How can a small protein grip a surface that mixes exposed hydrophobic side chains, a strand backbone able to form hydrogen bonds, and charges of both signs? This is the problem posed to a 63-residue minibinder by a site on a YbaB/EbfC DNA-binding family protein from Microbacterium.

Target sequence: MSMKQETDGHPADNLALASVLVGSLPRTLMTQEAPTRYTVEAVFSRRPGGDEVRGLLGPETREILASSGYPNVALVVSDRRLEIHNTNLEELREGLARVLAMRLAEISELTRSAKEASASSARSVAARELERVAAVTELAEMVSFAIPPMPDDGADQRARTYRSQIEAWSGTTSAPR

Starting binder: SYEVYRDGPVPEELVAKIDRLKDLLDQGEISREEFLEAAFKAIREAREAAGEDADFEYVFYFN

In silico complex, binder last:
Amino acid sequence: MSMKQETDGHPADNLALASVLVGSLPRTLMTQEAPTRYTVEAVFSRRPGGDEVRGLLGPETREILASSGYPNVALVVSDRRLEIHNTNLEELREGLARVLAMRLAEISELTRSAKEASASSARSVAARELERVAAVTELAEMVSFAIPPMPDDGADQRARTYRSQIEAWSGTTSAPR
Amino acid sequence: SYEVYRDGPVPEELVAKIDRLKDLLDQGEISREEFLEAAFKAIREAREAAGEDADFEYVFYFN
């Protein structure tokens, strides 16, 4: 019944929790020996990336848990599992599962936004580099080593050609770096 | 394998206690669950002792 049981509309790349691992629960549950608090393991929709793990285990998540009424709940990531320490199934059902699902949705959005911003910046840098290369290439194409064919206007033309070549070469070659 | 990550002003007593627990875990003297139970208890106690100055993180990653 939770909206966070990973509906069909959730993208495959979003990080979410799928299910509780029943086999990980204390064997004494629903007996007189049941612990009041224990670890519950849940499975991620996929293996979380490093940035997602750092976000989930960071201070913002601890602050959210504390302000939501769960100051002593601790999280561990183990492969594709989230271990939820110092809790119980009732606490998860009553609210903690929703808090965690919302936090993962927030982390997924922050990761997507950061990735898009990085990609947009990389595209802008690449575009500027392409413009720079095109400008350098155009200038380089203006360089001529051709020997002028006629001496009629020769002295003036040779002087102008020579100066042009020297200026083009000096502006584009060994000076950089 | 596993990694231990620390951030902020972690009390030296807590670092020493976690290091001892890591040694026991690495030697096989305690289970992973025993390690985490003891470590999280120690972290909570250290945060309670620090009060409003409990501005540190101590987290564990397992692969």

All structures and outcomes here come from comparing computer predictions, not from measurements. Mutations are always in the binder, and each design is built on the current lead, the best one so far.

## Design 1: Phe62→Leu

Binder Phe62, in the second strand, lies against target Val76 and Ser78 and forms backbone hydrogen bonds with target Val77 and Asp79. What does Phe62→Leu do?

The design ranks far lower than the start, with no reliable placement on the target. Leucine offers the same backbone groups, so the ring probably helps seat the strand.

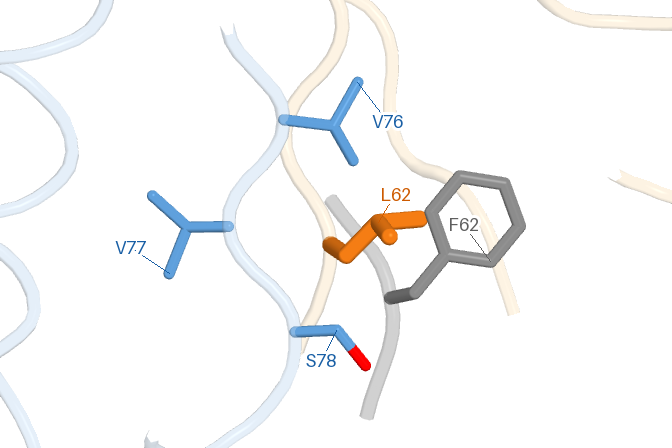
Phe62→Leu, with the old side chain gray, the new one orange, and target Val76, Val77 and Ser78 blue. Dashes in these pictures mark polar contacts in a single prediction; the text goes by what most predictions agree on, which may be fewer bonds.

## Design 2: Arg32→Lys

In the binder's second helix, Arg32 hydrogen-bonds to target Ser78 and forms a salt bridge with target Glu83. How does Arg32→Lys fare?

It ranks higher and becomes the current lead. Lysine keeps both interactions, so the contacts alone do not explain the gain.

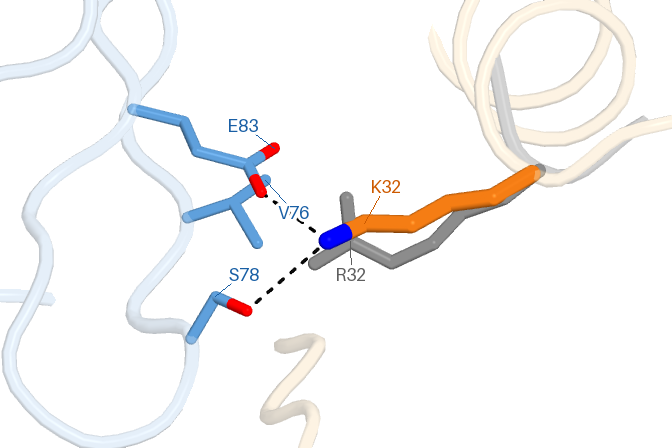
Arg32→Lys beside target Val76, Ser78 and Glu83.

## Design 3: Phe40→Leu

On the same helix, binder Phe40 covers target Ala74, Val76 and His85. What follows from Phe40→Leu?

The design ranks far lower, and its position becomes uncertain. Leucine is hydrophobic too, but may lack the breadth to span this patch of sheet.

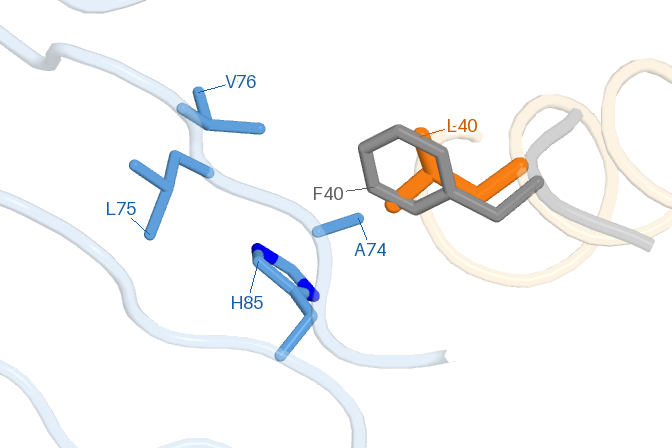
Phe40→Leu, laid onto the earlier pose, with target Ala74, Val76 and His85.

## Design 4: Glu57→Asp

Binder Glu57, in the second strand, rests on target Pro59 and forms a salt bridge with target Arg62. Does the shortening in Glu57→Asp matter?

The ranking is about level, and the current lead keeps glutamate. Aspartate retains the salt bridge but loses the proline contact, which therefore seems to contribute little here.

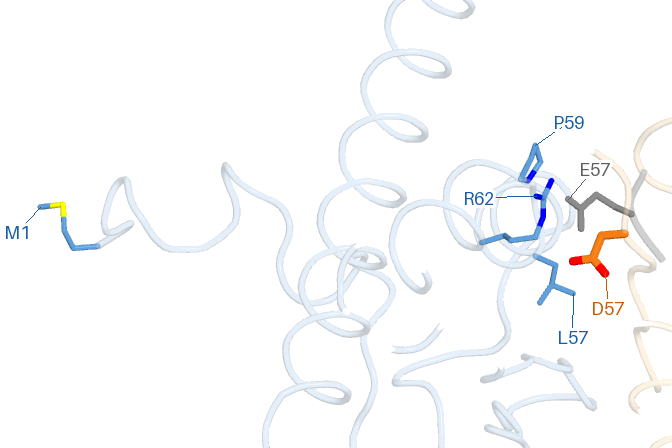
Glu57→Asp near target Leu57, Pro59 and Arg62.

## Design 5: Positions 47, 57 and 63

Binder Arg47, in the second helix, lies against target Arg62, the salt-bridge partner of binder Glu57. The binder's terminal Asn63 grazes target Asp79. What do Arg47→Gly, Glu57→Asp and Asn63→Trp do together?

The combination ranks far lower and yields no dependable complex. Glu57→Asp was neutral alone, so suspicion falls on glycine loosening the helix or tryptophan crowding the terminus, though neither is isolated.

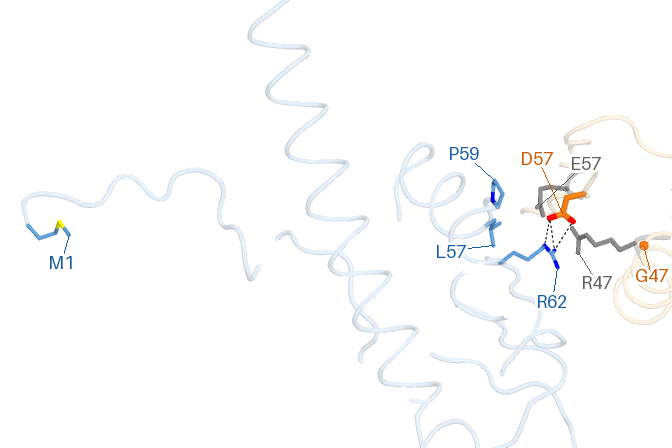
Glu57→Asp and Arg47→Gly with target Leu57, Pro59 and Arg62.

## Design 6: Arg47→Tyr

The contact between binder Arg47 and target Arg62 brings positive charges close together. What happens when Arg47→Tyr substitutes a neutral ring?

The design ranks far lower, without a well-defined placement. Arginines can stack despite their like charges, and tyrosine may fail to reproduce that fit.

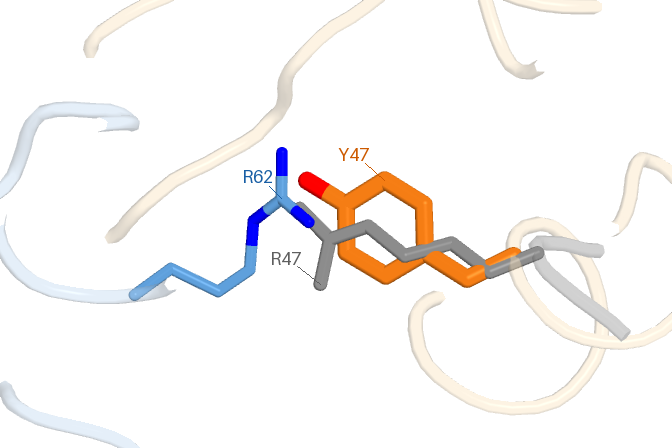
Arg47→Tyr, laid onto the earlier pose, beside target Arg62.

## Design 7: Tyr61→Leu

In the current lead, Tyr61 of the binder's second strand sits against target Val77. Where does Tyr61→Leu rank?

Far lower, and the prediction no longer settles on a complex. The aromatic ring plausibly reaches hydrophobic surface that leucine cannot, and may also favor the strand conformation.

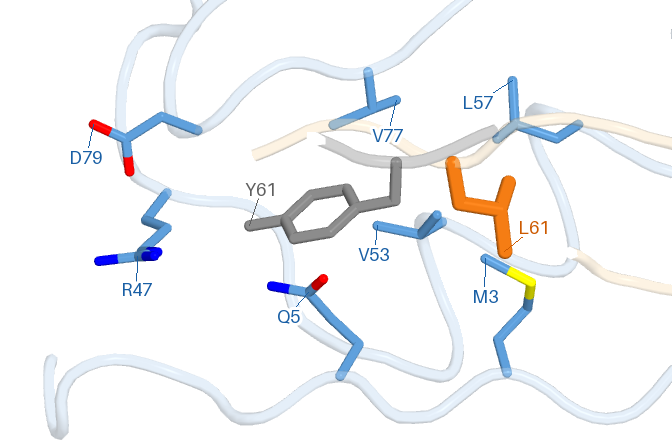
Tyr61→Leu, laid onto the earlier pose, near target Val53, Leu57 and Val77.

## Design 8: Positions 32, 33 and 57

Binder Lys32 engages target Ser78 and Glu83, binder Glu33 has no consistent target partner, and binder Glu57 meets target Pro59 and Arg62. What comes of Lys32→Arg, Glu33→Asp and Glu57→Asn?

Together they rank far lower, leaving the binder's position unresolved. Arginine undoes an earlier gain and neutral asparagine cannot form a salt bridge. Both may contribute, but the effects cannot be separated.

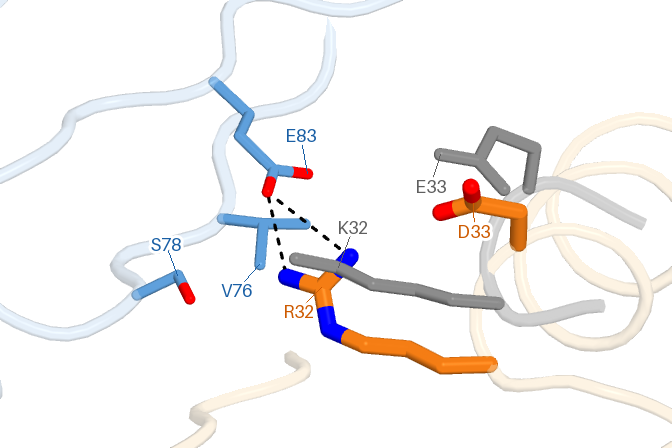
Lys32→Arg and Glu33→Asp with target Val76, Ser78 and Glu83.

## Design 9: Positions 7, 33 and 63

Neither Asp7, in the binder's first strand, nor binder Glu33 touches the target consistently, while binder Asn63 brushes target Asp79. How do Asp7→Ile, Glu33→Asp and Asn63→His fare?

This design ranks higher, and all three mutations pass into the current lead. Ile7 lightly touches target Gly58 and Pro59, Asp33 still lacks a partner, and His63 brushes target Asp79. The new hydrophobic contact is a possible cause, though this comparison cannot single it out.

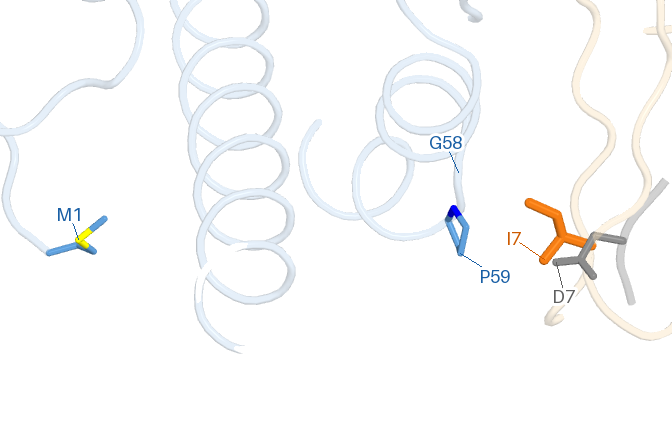
Asp7→Ile near target Gly58 and Pro59.

## Design 10: Positions 7, 57 and 63

Binder Ile7 skims target Gly58 and Pro59. Binder Glu57 lies against both and pairs with target Arg62, while binder His63 grazes target Asp79. What is the effect of Ile7→Glu, Glu57→Asp and His63→Asn?

The design ranks lower. Glu7 makes only glancing contact with target Leu57, Gly58 and Pro59, as Asn63 does with target Asp79. Asp57 keeps the salt bridge but leaves target Gly58 and Pro59. Poorer coverage there may outweigh any relief from binder Lys32 no longer sitting near the like-charged target Arg81.

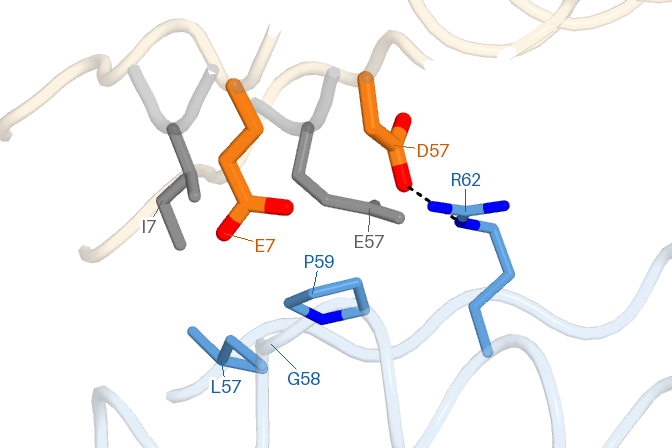
Glu57→Asp and Ile7→Glu with target Leu57, Gly58, Pro59 and Arg62.

## Design 11: Phe40→Tyr

Binder Phe40 still covers target Ala74, Val76 and His85. What does the added hydroxyl of Phe40→Tyr do?

The design ranks lower. The binder sits differently, and Tyr40 has no lasting contact with the target. The original site may offer the hydroxyl too little room or no hydrogen-bond partner.

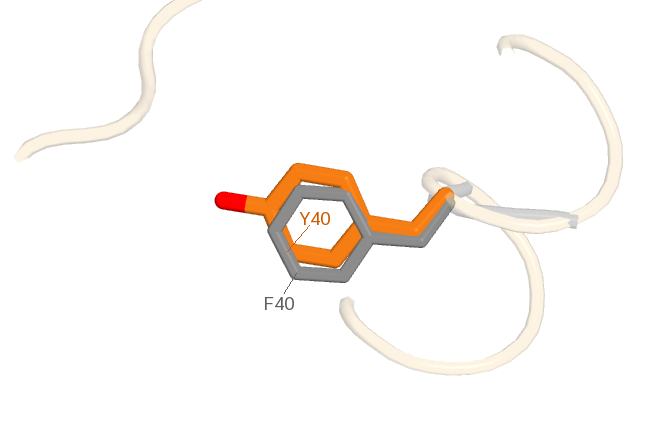
Phe40→Tyr, with the old binder laid onto the new pose.

## Design 12: Phe40→Thr

How does Phe40→Thr, with its small polar side chain, fare at that same patch of target Ala74, Val76 and His85?

It ranks far lower, with no trustworthy arrangement of the pair. Threonine probably covers too little surface and suits a helix poorly. Alongside leucine and tyrosine, it suggests a need for a broad, wholly nonpolar ring.

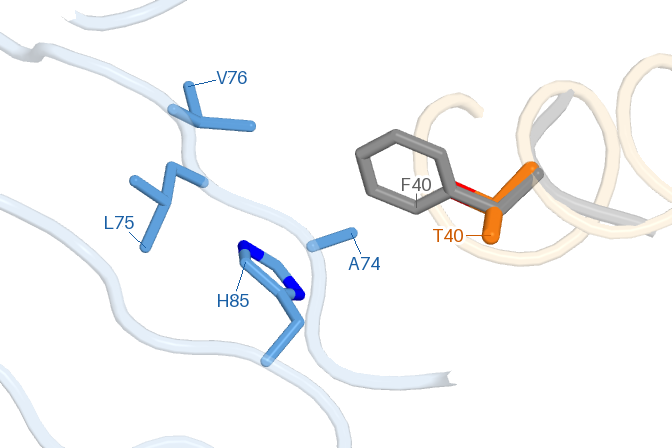
Phe40→Thr, laid onto the earlier pose, with target Ala74, Val76 and His85.

## Design 13: Phe60→Met

Binder Phe60, in the second strand, only brushes target Leu57, Val76 and Val77. What results from Phe60→Met?

The design ranks far lower and cannot be placed reliably. Such light contacts do not explain the drop; the ring may instead support the binder's own fold.

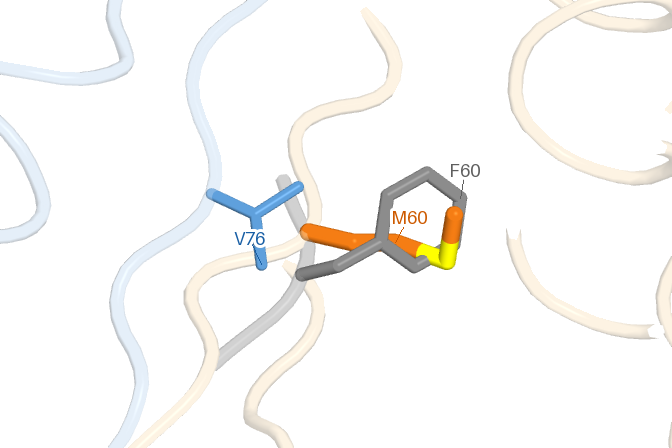
Phe60→Met, laid onto the earlier pose, beside target Val76.

## Design 14: Arg47→Glu

Binder Arg47 remains against the like-charged target Arg62. What does reversing its charge with Arg47→Glu do?

This design ranks far lower, with no convincing complex in which to judge a salt bridge. As with tyrosine, the loss suggests that arginine's reach, or its role within the binder, matters more than simple charge matching.

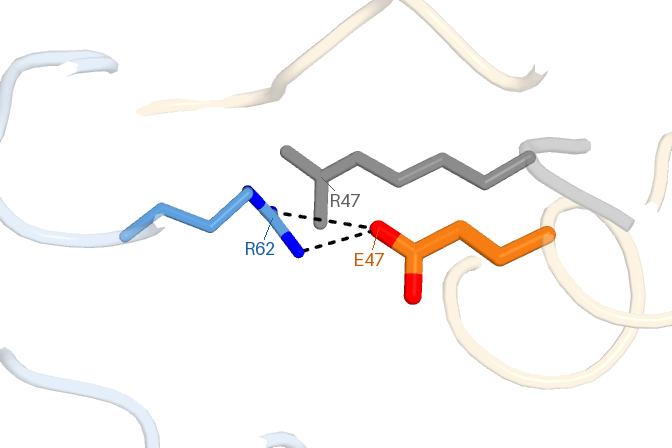
Arg47→Glu beside target Arg62.

## Design 15: Arg6→Pro

Binder Arg6, in the first strand, has no regular contact with the target. Where does Arg6→Pro rank?

Far higher, making it the current lead. Pro6 has no regular target contact either, but binder Ile7 settles onto target Pro59 and binder Phe60 gains a backbone hydrogen bond with target Val77, while binder Leu36 parts from target His85. Proline restricts the backbone and may thereby position both strands more favorably.

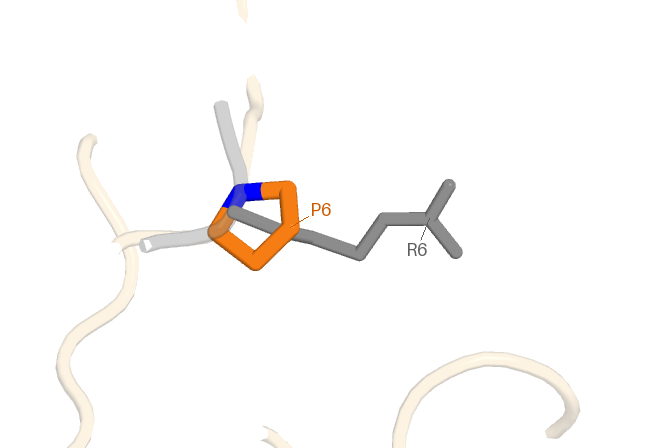
Close-up of Arg6→Pro in the binder.

## Design 16: Ile7→Asp

Binder Ile7 now rests against target Arg54 and Pro59. What happens when Ile7→Asp restores the starting residue?

The design ranks far lower. Aspartate merely grazes target Pro59 and forms no salt bridge with target Arg54. This isolates the value of isoleucine in the Pro6 background, probably as a nonpolar partner for the target's proline ring and arginine stem.

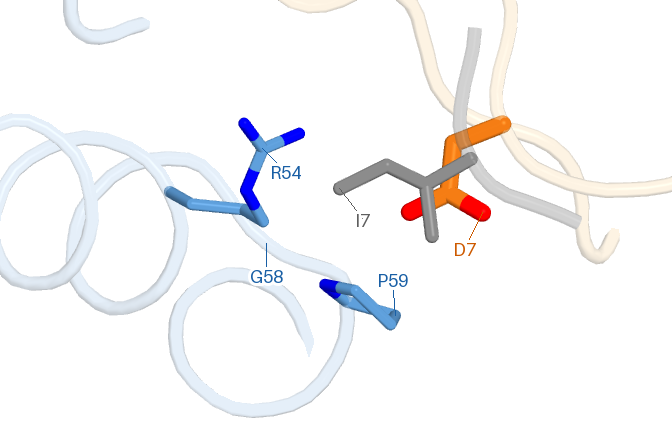
Ile7→Asp with target Arg54, Gly58 and Pro59.

## Design 17: Phe62→Lys

Binder Phe62 still lies over target Val76 and Ser78, its backbone bonded to target Val77 and Asp79. How does Phe62→Lys compare?

It ranks far lower, and the binder's placement is again in doubt. Since leucine also fell short, the site seems to need the flat ring, beyond hydrophobicity alone.

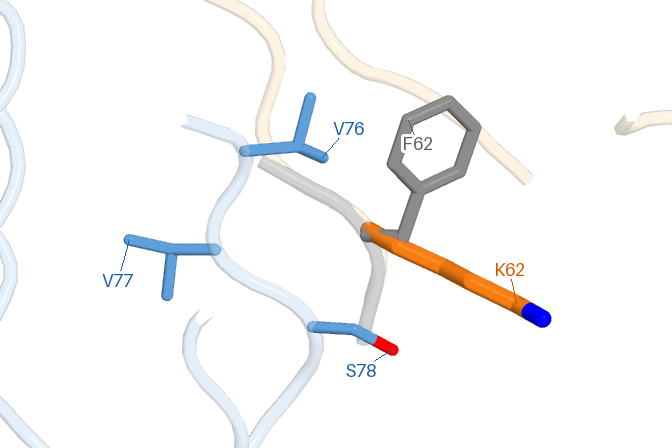
Phe62→Lys beside target Val76, Val77 and Ser78.

## What the target wants

Design 15 is the best overall. It carries Arg6→Pro, Asp7→Ile, Arg32→Lys, Glu33→Asp and Asn63→His, ranks far higher than the start, and has a confidently predicted interface.

Final binder: SYEVYPIGPVPEELVAKIDRLKDLLDQGEISKDEFLEAAFKAIREAREAAGEDADFEYVFYFH

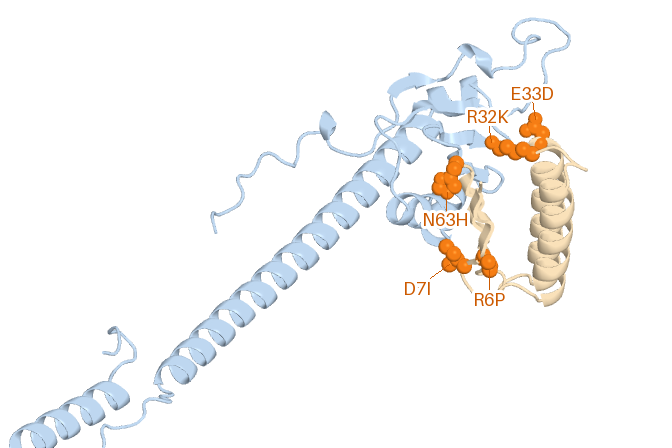
The final complex, with the target pale blue, the binder pale orange, and side chains that differ from the start as orange spheres.

The predictions favor a binder strand that pairs with the target's backbone, through binder Phe60 to target Val77 and binder Phe62 to target Val77 and Asp79. They favor aromatic rings at binder positions 60 to 62, with Tyr61 on target Val53 and Val77. From the helix, binder Leu36 and Phe40 cover target Val76, and phenylalanine is preferred to every alternative tried at position 40.

Around this core, they favor binder Lys32 facing target Ser78 and Glu83, and nonpolar binder Ile7 on target Arg54 and Pro59, with binder Pro6 helping indirectly. Near target Arg62, they favor keeping binder Arg47 and accept either acid at binder position 57, where the best design retains glutamate.

They disfavor replacing these rings with aliphatic or polar side chains, adding a hydroxyl at binder position 40, placing an acid at binder position 7, and removing binder Arg47 merely because it sits beside a like charge.